# An antibody interface on a BON domain-containing protein

The target was a BON domain-containing protein from Chloroflexota, possibly a single domain of the full protein. Its site combined a helical surface, carrying both acidic and aliphatic side chains, with neighbouring loops.

Target sequence: MTMFEKEIKLLVMAALRDNPDTCTQPIRVQVRGRNIMLSGLVANENVILEAIISVESVSEFLNVYSRLMVREAEATPAYRNMTATAAV

The binder was an antibody Fv comprising heavy-chain (HC) and light-chain (LC) variable domains.

Starting design: VH: EVKLVESGGGLVKPGGSLKLSCAASGFTVKSYQISWVRQTPEKRLEWVATITRSGLVKYSLDSVKGRFTFFRDNARNTLYLQMSSLRSEDTAMYFCSRGNKDGFLEYWGQGTLVTVSS VL: DVLMTQTPLSLPVGLGDQASISCRSSQSLLRRNGYNYLEWYLQKPGQSPKLLIYKASNRASGVPDRFSGSGSGTDFTLKISRVEAEDLGVYYCFQYYSSSGTFGGGTKLEIK

Co-folded model of the target and the binder:
């Protein structure tokens, strides 16, 4: 990772830390050039939207991609079978 | 010169539909967060929705989210607000606005009037 | 949702007078980065709103220095040191502490 990419990653992480909706969420940041990939399991869809908005505000030249997913709540066996959540 | 021009407003009966357009010039719509804001007859301003550069949309109210669809046509450099199941409380002047780093709603169009009346 | 309360609703002034408009939020707009996510807009008669102040105290490009914003947390003030005829209209505060922004109810600045 270049020095430029390291600086971008620090700025992106600071933007996520500064937003109260994202600062406590387990969001992983990967940087390749001007491309930012966000990944992780987060509490709700609002967290995903807030994360993208916050990172986009760092620089107009960044491309933001999201692999963020909403964390599935613990479910009863019947509910879990219907949603195919065997990985729980 | 940054410019936003709304169109597509008009008179519609409750339950009807309208599609608003926001034609942009002087910038590429894909490169900015863009919002719809409406002004009621009582002069209250209400944020309606914001589209991210990546194309995701955050809507202000659940009742709006179920009835309005905000989308973007990058090839035409134009944004659209598809409104359905319109209600009298949706009567307003509708503005599109582009934000940047310094302001969330820095540039505004002139607005297009939507009247929902029997 | 963050409630924004503006006072007064109507502010009659004489030309050359100082004007002061208050905006209060139901929660703090101050983030850890030290910025308050509050903006002020002016809508002149027959026009679209225009940005005056961003981040509570920064004048937008082209805004005269007789406009100043102050405050932090939940209490914010817009001051006009010497009101001119071009300053008449409705002033709105706006919070964007989250992307679910909300406006104050507006303050109409008008000639006495």
């Amino acid at each position: 990772m270049t020095m430029f990419e390291k600086e971008i990653k620090l700025l992106v992480m600071a933007a996520l830390r500064d937003n109260p909706d994202t600062c406590t969420q387990p969001i992983r940041v990967q940087v390749r050039g001007r491309n930012i990939m966000l990944s992780g399991l987060v509490a709700n869809e609002n967290v995903i939207l807030e994360a993208i908005i916050s990172v986009e505000s760092v620089s107009e030249f960044l491309n933001v991609y999201s692999r963020l997913m909403v964390r599935e709540a613990e479910a009863t066996p019947a509910y879990r079978n219907m949603t195919a959540t065997a990985a729980v | 010169e940054v410019k936003l021009v709304e169109s597509g407003g008009g008179l519609v009966k409750p339950g009807g539909s309208l599609k608003l357009s926001c034609a942009a010039s002087g910038f590429t719509v894909k490169s900015y967060q863009i919002s719809w804001v409406r002004q009621t007859p009582e002069k209250r301003l209400e944020w309606v929705a914001t589209i991210t550069r990546s194309g995701l949309v955050k809507y202000s109210l659940d009742s709006v989210k179920g009835r309005f669809t905000f989308f973007r046509d990058n090839a035409r450099n134009t944004l659209y607000l598809q409104m359905s199941s319109l209600r009298s409380e949706d009567t307003a002047m509708y503005f599109c606005s582009r934000g940047n780093k310094d302001g969330f709603l820095e540039y505004w169009g002139q607005g297009t009037l939507v009247t929902v009346s029997s | 949702d963050v409630l924004m309360t503006q006072t007064p609703l109507s502010l009659p002034v004489g030309l050359g007078d100082q004007a002061s408009i208050s905006c209060r939020s139901s929660q703090s707009l101050l983030r850890r980065n030290g910025y308050n996510y509050l903006e002020w807009y002016l809508q002149k008669p027959g026009q679209s709103p225009k940005l005056l102040i961003y981040k509570a105290s920064n004048r937008a490009s082209g805004v005269p220095d007789r406009f100043s914003g102050s405050g932090s947390g939940t209490d914010f003030t817009l001051k006009i040191s010497r009101v001119e005829a071009e300053d008449l209209g409705v002033y709105y505060c706006f919070q964007y502490y989250s992307s679910s922004g909300t406006f104050g109810g507006g303050t109409k600045l008008e000639i006495k």

Numbering ran sequentially along each chain, and residues without an HC or LC label belong to the target. Each variant was built from, and compared with, the best design so far, termed the incumbent. All structures and outcomes were model predictions, plausible but not verified by experiment.

## CDR-H2 and the Asn46–Ser57 helix

The first variant combined HC p.Thr52Met, HC p.Lys58Val and LC p.Arg31Val. HC Thr52 had rested on Ile52 and Ile53, and LC Arg31 on Asn19 and Pro20. HC Lys58 had lain along Leu49, hydrogen-bonded to Asn46 and formed a salt bridge with Glu50. The variant scored below the starting design and could not be placed reliably. Removing positive charge opposite an acidic surface may have contributed.

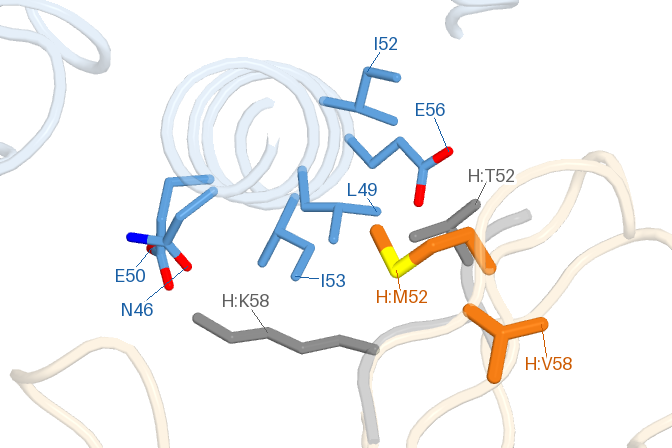
HC p.Thr52Met and p.Lys58Val overlaid on the earlier pose near Glu50, Ile52 and Ile53, with old side chains gray, new ones orange and target residues blue. These views use one predicted model apiece and draw its polar contacts as dashes; the text counts only contacts that most of the models share.

HC p.Ser54Thr replaced a residue hydrogen-bonded to Glu56, while HC p.Val57Pro replaced one that grazed Leu49. The pair scored above the starting design and became the incumbent. HC Thr54 only brushed Glu56 and Val64, and HC Pro57 still grazed Leu49, but HC Lys58 gained packing against Glu50 and Ile53. A stiffer, slightly reseated loop might have outweighed the lost hydrogen bonds.

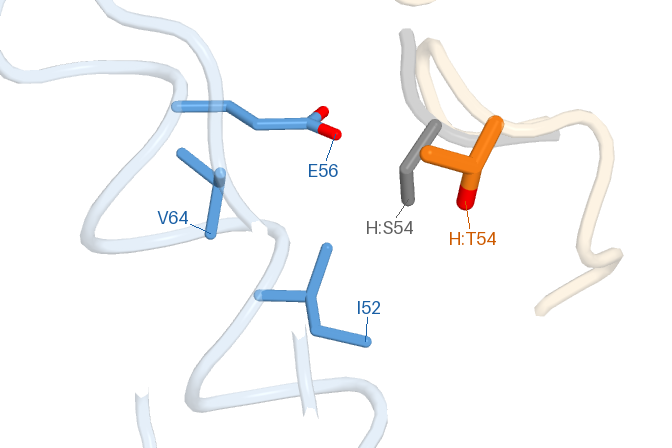
HC p.Ser54Thr beside Ile52, Glu56 and Val64.

Next, HC p.Thr52Val and LC p.Tyr97Glu altered residues lying against Ile52 and Pro20, respectively. This variant scored far below the incumbent, with no dependable binding mode. Valine preserves threonine's shape without its hydroxyl, whereas glutamate probably suited neither the nonpolar proline ring nor nearby Asp21; their effects could not be separated.

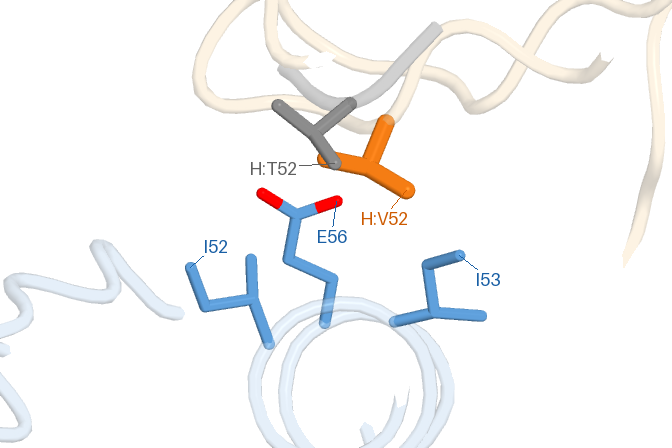
HC p.Thr52Val overlaid on the earlier pose near Ile52, Ile53 and Glu56.

## The flanking loops and the helix between them

HC p.Tyr32Leu removed a ring that contacted and hydrogen-bonded to Glu60, and LC p.Arg31Ile changed the residue against Asn19 and Pro20. Together they scored far below the incumbent. HC Leu32 made no lasting contact, LC Ile31 only skimmed Asp18 and Pro20, and the antibody shifted. New hydrogen bonds from LC Asn33 and LC Ser99 apparently did not compensate for loosening both flanks.

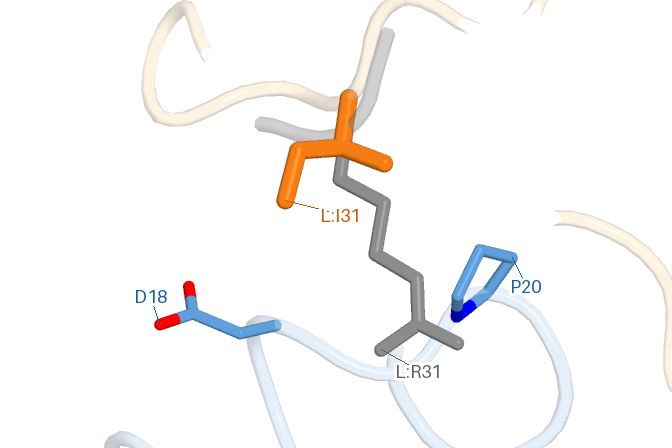
LC p.Arg31Ile near Asp18 and Pro20, with the old binder overlaid on the new pose.

Aromatic rings were introduced by HC p.Lys58Trp, at the residue spanning Asn46, Leu49, Glu50 and Ile53, and LC p.Arg31Phe, beside Asn19 and Pro20. The result scored far below the incumbent, and its orientation was uncertain. Neither ring could plausibly replace a flexible, positively charged side chain among carboxylates.

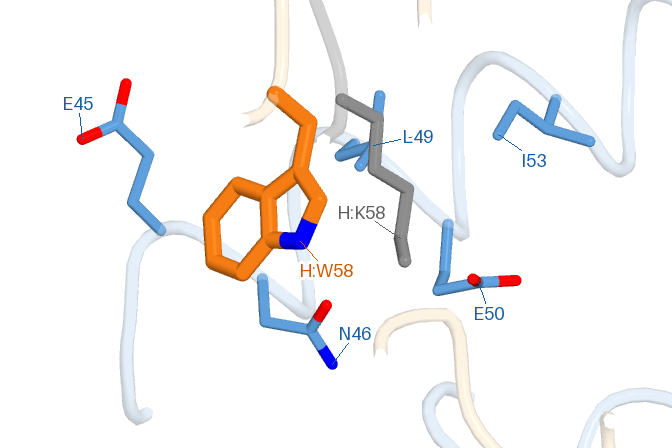
HC p.Lys58Trp near Asn46, Leu49, Glu50 and Ile53.

HC p.Thr52Asn and HC p.Pro57Arg changed the contact with Ile52 and the slight contact with Leu49. Scoring far below the incumbent, the variant yielded no credible complex. An amide may have fitted poorly against isoleucine, or losing proline may have loosened the loop.

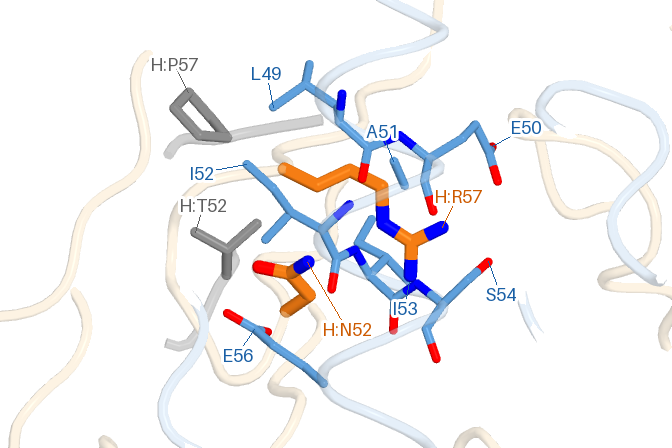
HC p.Pro57Arg and p.Thr52Asn overlaid on the earlier pose near Leu49, Ile52 and Ile53.

Three mutations followed: HC p.Arg53Glu, HC p.Lys58Leu and LC p.Tyr97Ile. HC Arg53 had hydrogen-bonded to the backbone of Glu56, Ser59 and Leu62, HC Lys58 had paired with Glu50, and LC Tyr97 had covered Pro20. The combination scored far below the incumbent and lacked a trustworthy pose. Glutamate cannot donate arginine's hydrogen bonds and was probably repelled by Glu56 and Glu60, while leucine forfeited the salt bridge.

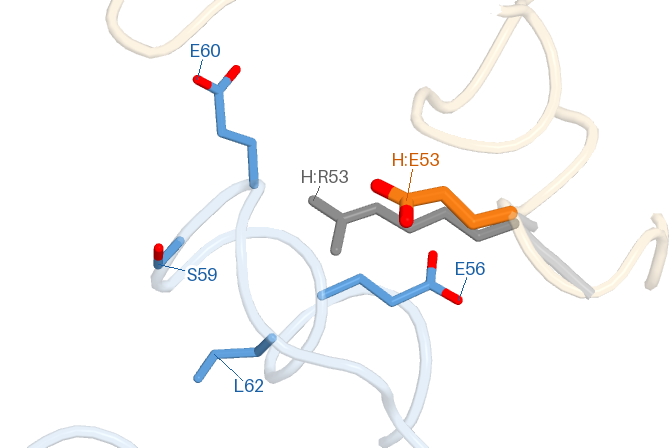
HC p.Arg53Glu overlaid on the earlier pose near Glu56, Ser59, Glu60 and Leu62.

## The Asp18–Asp21 segment and the central patch

LC p.Asn33Gly removed a side chain resting on Asp18, and LC p.Ser100Asp changed a marginal neighbour of Glu50. This variant scored above the incumbent and replaced it. Asp18 now formed hydrogen bonds with the LC Gly33 backbone and LC Tyr37, and a salt bridge with LC Arg31. LC Asp100 had no persistent partner, and HC Lys58 released Asn46. Glycine may have let the loop close around Asp18, although it was not tested alone.

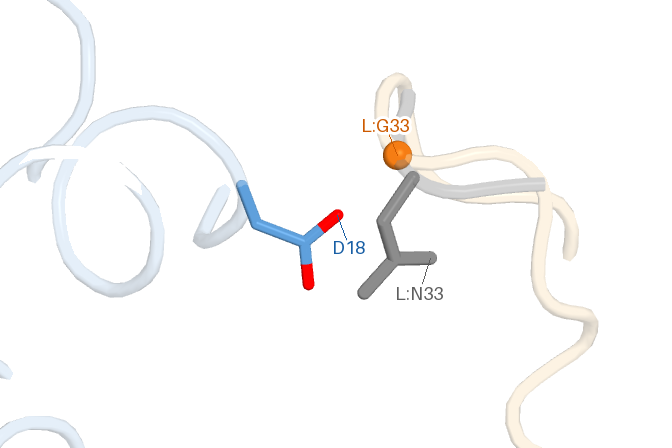
LC p.Asn33Gly beside Asp18.

HC p.Thr52Leu enlarged the residue against Ile52, and HC p.Lys101Ile replaced one that brushed Ser57. Their variant scored far below the incumbent, and the model could not settle on a complex. With methionine, valine and asparagine also having fared poorly, HC position 52 seemed to need both threonine's compactness and its hydroxyl, though other mutations always accompanied the change.

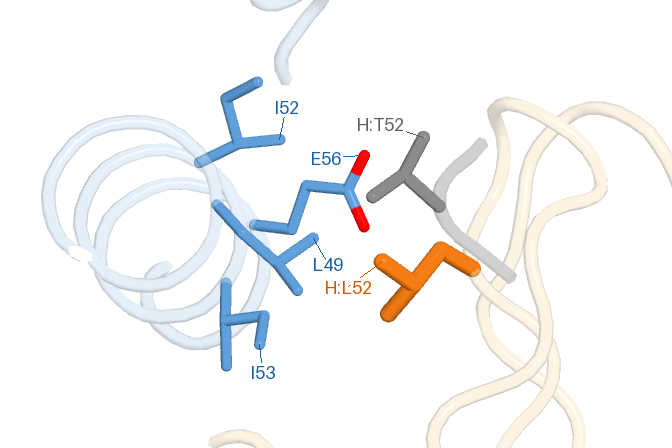
HC p.Thr52Leu near Leu49, Ile52, Ile53 and Glu56.

HC p.Ser31Asn, at the fringe of Glu60, was combined with LC p.Tyr37Phe and LC p.Tyr96Phe. LC Tyr37 had hydrogen-bonded to Asp18, while LC Tyr96 had grazed Glu50 and Ile53. The three scored far below the incumbent. HC Asn31 remained peripheral, neither phenylalanine held a contact, and LC Arg31 exchanged its Asp18 salt bridge for a hydrogen bond to that residue's backbone. The missing hydroxyls probably weakened the polar network.

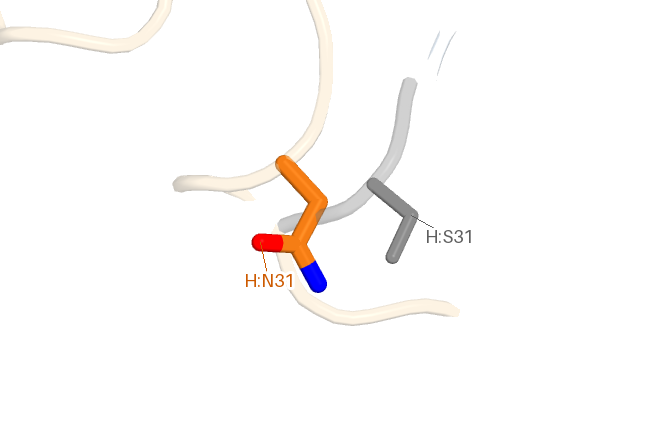
HC p.Ser31Asn, with no target residue close enough to be drawn.

The next variant carried HC p.Thr50Tyr, HC p.Leu56Ile and the reversion LC p.Gly33Asn. The old residues had, respectively, skimmed Ile53, lain against Leu49 and hydrogen-bonded to Asp18. It scored far below the incumbent, with no convincing placement. Because earlier designs had docked with LC Asn33, crowding by tyrosine or altered branching beside Leu49 seemed likelier causes.

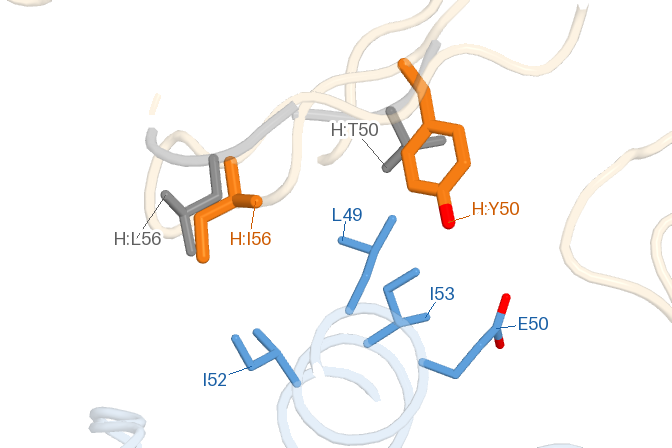
HC p.Thr50Tyr and p.Leu56Ile near Leu49, Glu50, Ile52 and Ile53.

HC p.Ser31Asn reappeared alongside LC p.Ser98Arg; the serines had lightly touched Glu60 and Asp21, respectively. This pairing scored above the incumbent and was carried forward. LC Arg98 lay against Pro20 and formed a salt bridge with Asp21, and HC Lys58 regained Asn46. Since HC Asn31 stayed marginal, the new charge pair was the more plausible explanation.

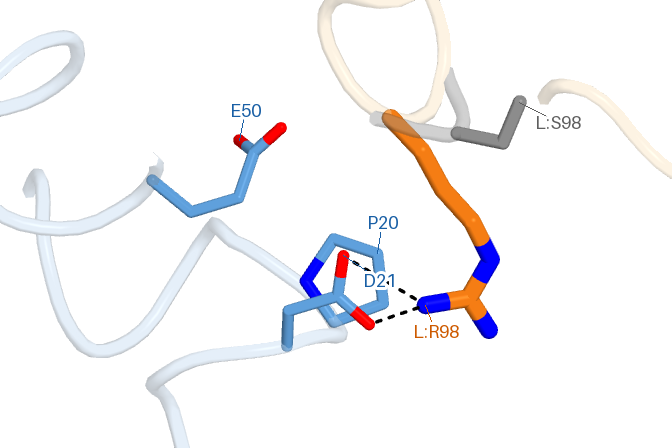
LC p.Ser98Arg near Pro20, Asp21 and Glu50.

## CDR-H1 and the third loops of both chains

HC p.Gln33Tyr replaced a residue that nestled against Ile53 and Glu56, hydrogen-bonding to the former's backbone and to the latter. LC p.Tyr97Ile again removed the ring over Pro20. The variant scored far below the incumbent. HC Tyr33 lay against Ser57 without those bonds, and LC Ile97 scarcely reached Pro20, suggesting that both sites had lost complementarity.

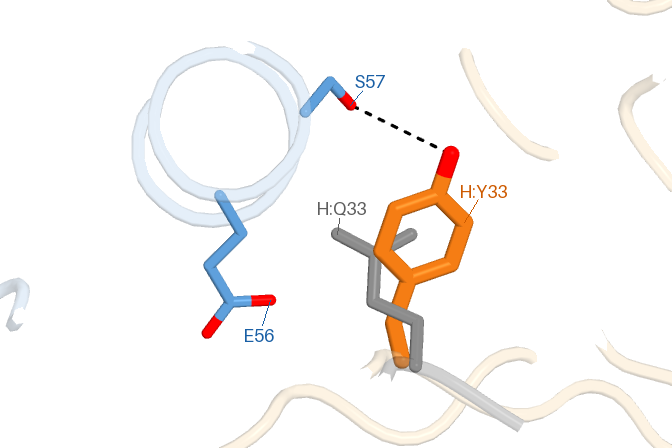
HC p.Gln33Tyr near Glu56 and Ser57, with the old binder overlaid on the new pose.

The same glutamine, bridging Ile53 and Glu56, was changed by HC p.Gln33Phe, together with HC p.Lys101Ile at a position then lacking stable contacts. This combination also scored far below the incumbent. HC Ile101 gained packing against Ser57 and Val58, but HC Phe33 merely brushed Glu56 and Ser57, and HC Lys58 lost Ile53. As with tyrosine, a ring apparently could not substitute for the amide's hydrogen bonds.

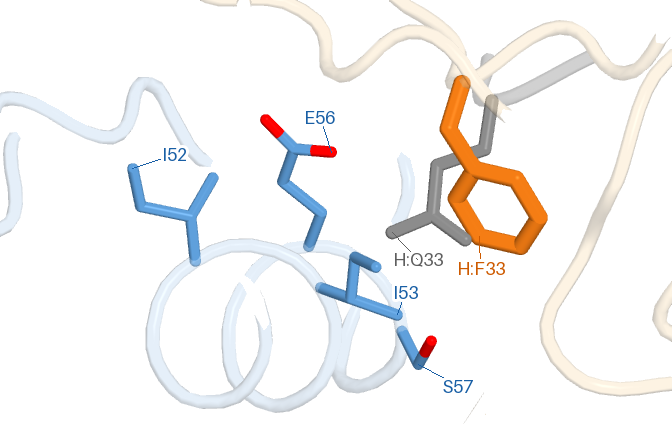
HC p.Gln33Phe near Ile52, Ile53, Glu56 and Ser57.

HC p.Phe104Lys, at a residue without regular target contact, was joined by LC p.Arg31Lys and LC p.Ser99Thr. LC Arg31 had spanned Asp18 to Pro20, with a salt bridge to Asp18; LC Ser99 had hydrogen-bonded to Glu50 and touched Ile53. The variant scored above the incumbent and succeeded it. LC Thr99 added packing and a backbone hydrogen bond at Glu50, and HC Thr50 closed on Ile53. LC Lys31 bonded to the Asp18 backbone, while HC Lys104 remained unengaged. Tighter central packing may have outweighed losses that included the Asp18 salt bridge and the bonds from LC Gly33 to Asp18 and HC Lys58 to Asn46.

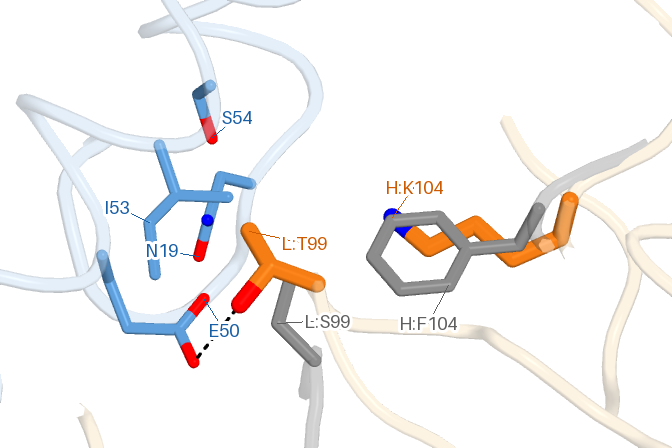
LC p.Ser99Thr and HC p.Phe104Lys, shown with Asn19, Glu50, Ile53 and Ser54.

HC p.Arg53Leu and LC p.Arg98Pro removed the arginines that engaged the Glu56–Leu62 backbone and Asp21, respectively. Far below the incumbent was where this variant scored. HC Leu53 retained packing and a backbone hydrogen bond at Glu56 but lost Ser59, Glu60 and Leu62. LC Pro98 kept only Pro20, and LC Lys31 left Asp18. Nonpolar contact seemed insufficient to replace the two polar anchors.

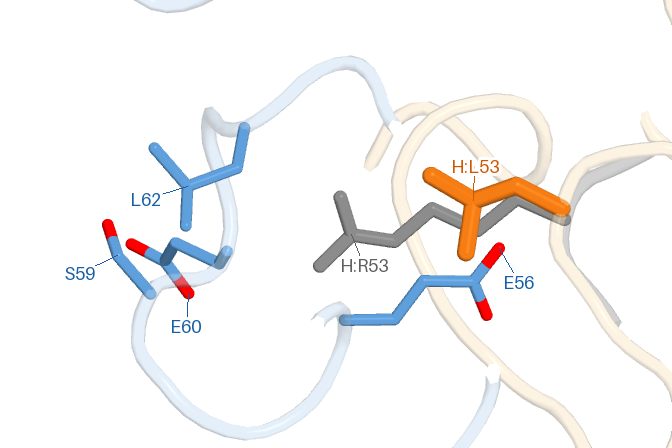
HC p.Arg53Leu near Glu56, Ser59, Glu60 and Leu62.

## The interface as a whole

The best design carried HC p.Ser31Asn, p.Ser54Thr, p.Val57Pro and p.Phe104Lys, with LC p.Arg31Lys, p.Asn33Gly, p.Ser98Arg, p.Ser99Thr and p.Ser100Asp. It scored far above the starting design, and its interface was predicted with confidence.

Final design: VH: EVKLVESGGGLVKPGGSLKLSCAASGFTVKNYQISWVRQTPEKRLEWVATITRTGLPKYSLDSVKGRFTFFRDNARNTLYLQMSSLRSEDTAMYFCSRGNKDGKLEYWGQGTLVTVSS VL: DVLMTQTPLSLPVGLGDQASISCRSSQSLLKRGGYNYLEWYLQKPGQSPKLLIYKASNRASGVPDRFSGSGSGTDFTLKISRVEAEDLGVYYCFQYYRTDGTFGGGTKLEIK

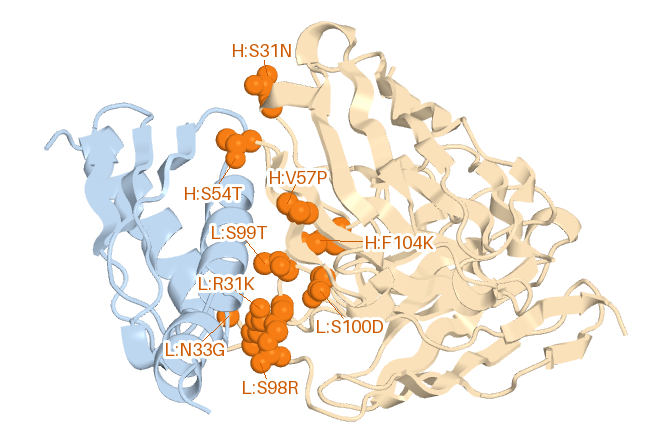
The final complex, with the target pale blue, the binder pale orange and side chains differing from the start as orange spheres.

The predictions favored positively charged side chains around a closely fitted centre: HC Arg53 at the Glu56–Leu62 backbone, HC Lys58 at Glu50, LC Arg98 at Asp21, and lysine or arginine at LC position 31 near Asp18. The Leu49, Ile52 and Ile53 patch suited HC Leu56 and compact threonines at HC positions 50 and 52 and LC position 99. HC Gln33 supplied hydrogen bonds to the helix, HC Tyr32 held Glu60, and LC Tyr97 covered Pro20.

Although mutations were never tested singly, the predictions argued against bulky residues at the centre, nonpolar or acidic replacements for the basic anchors, and loss of the interfacial tyrosines. LC Asp100 ended close to the like charge of Glu50, so its retention was no evidence that this target favored additional acid.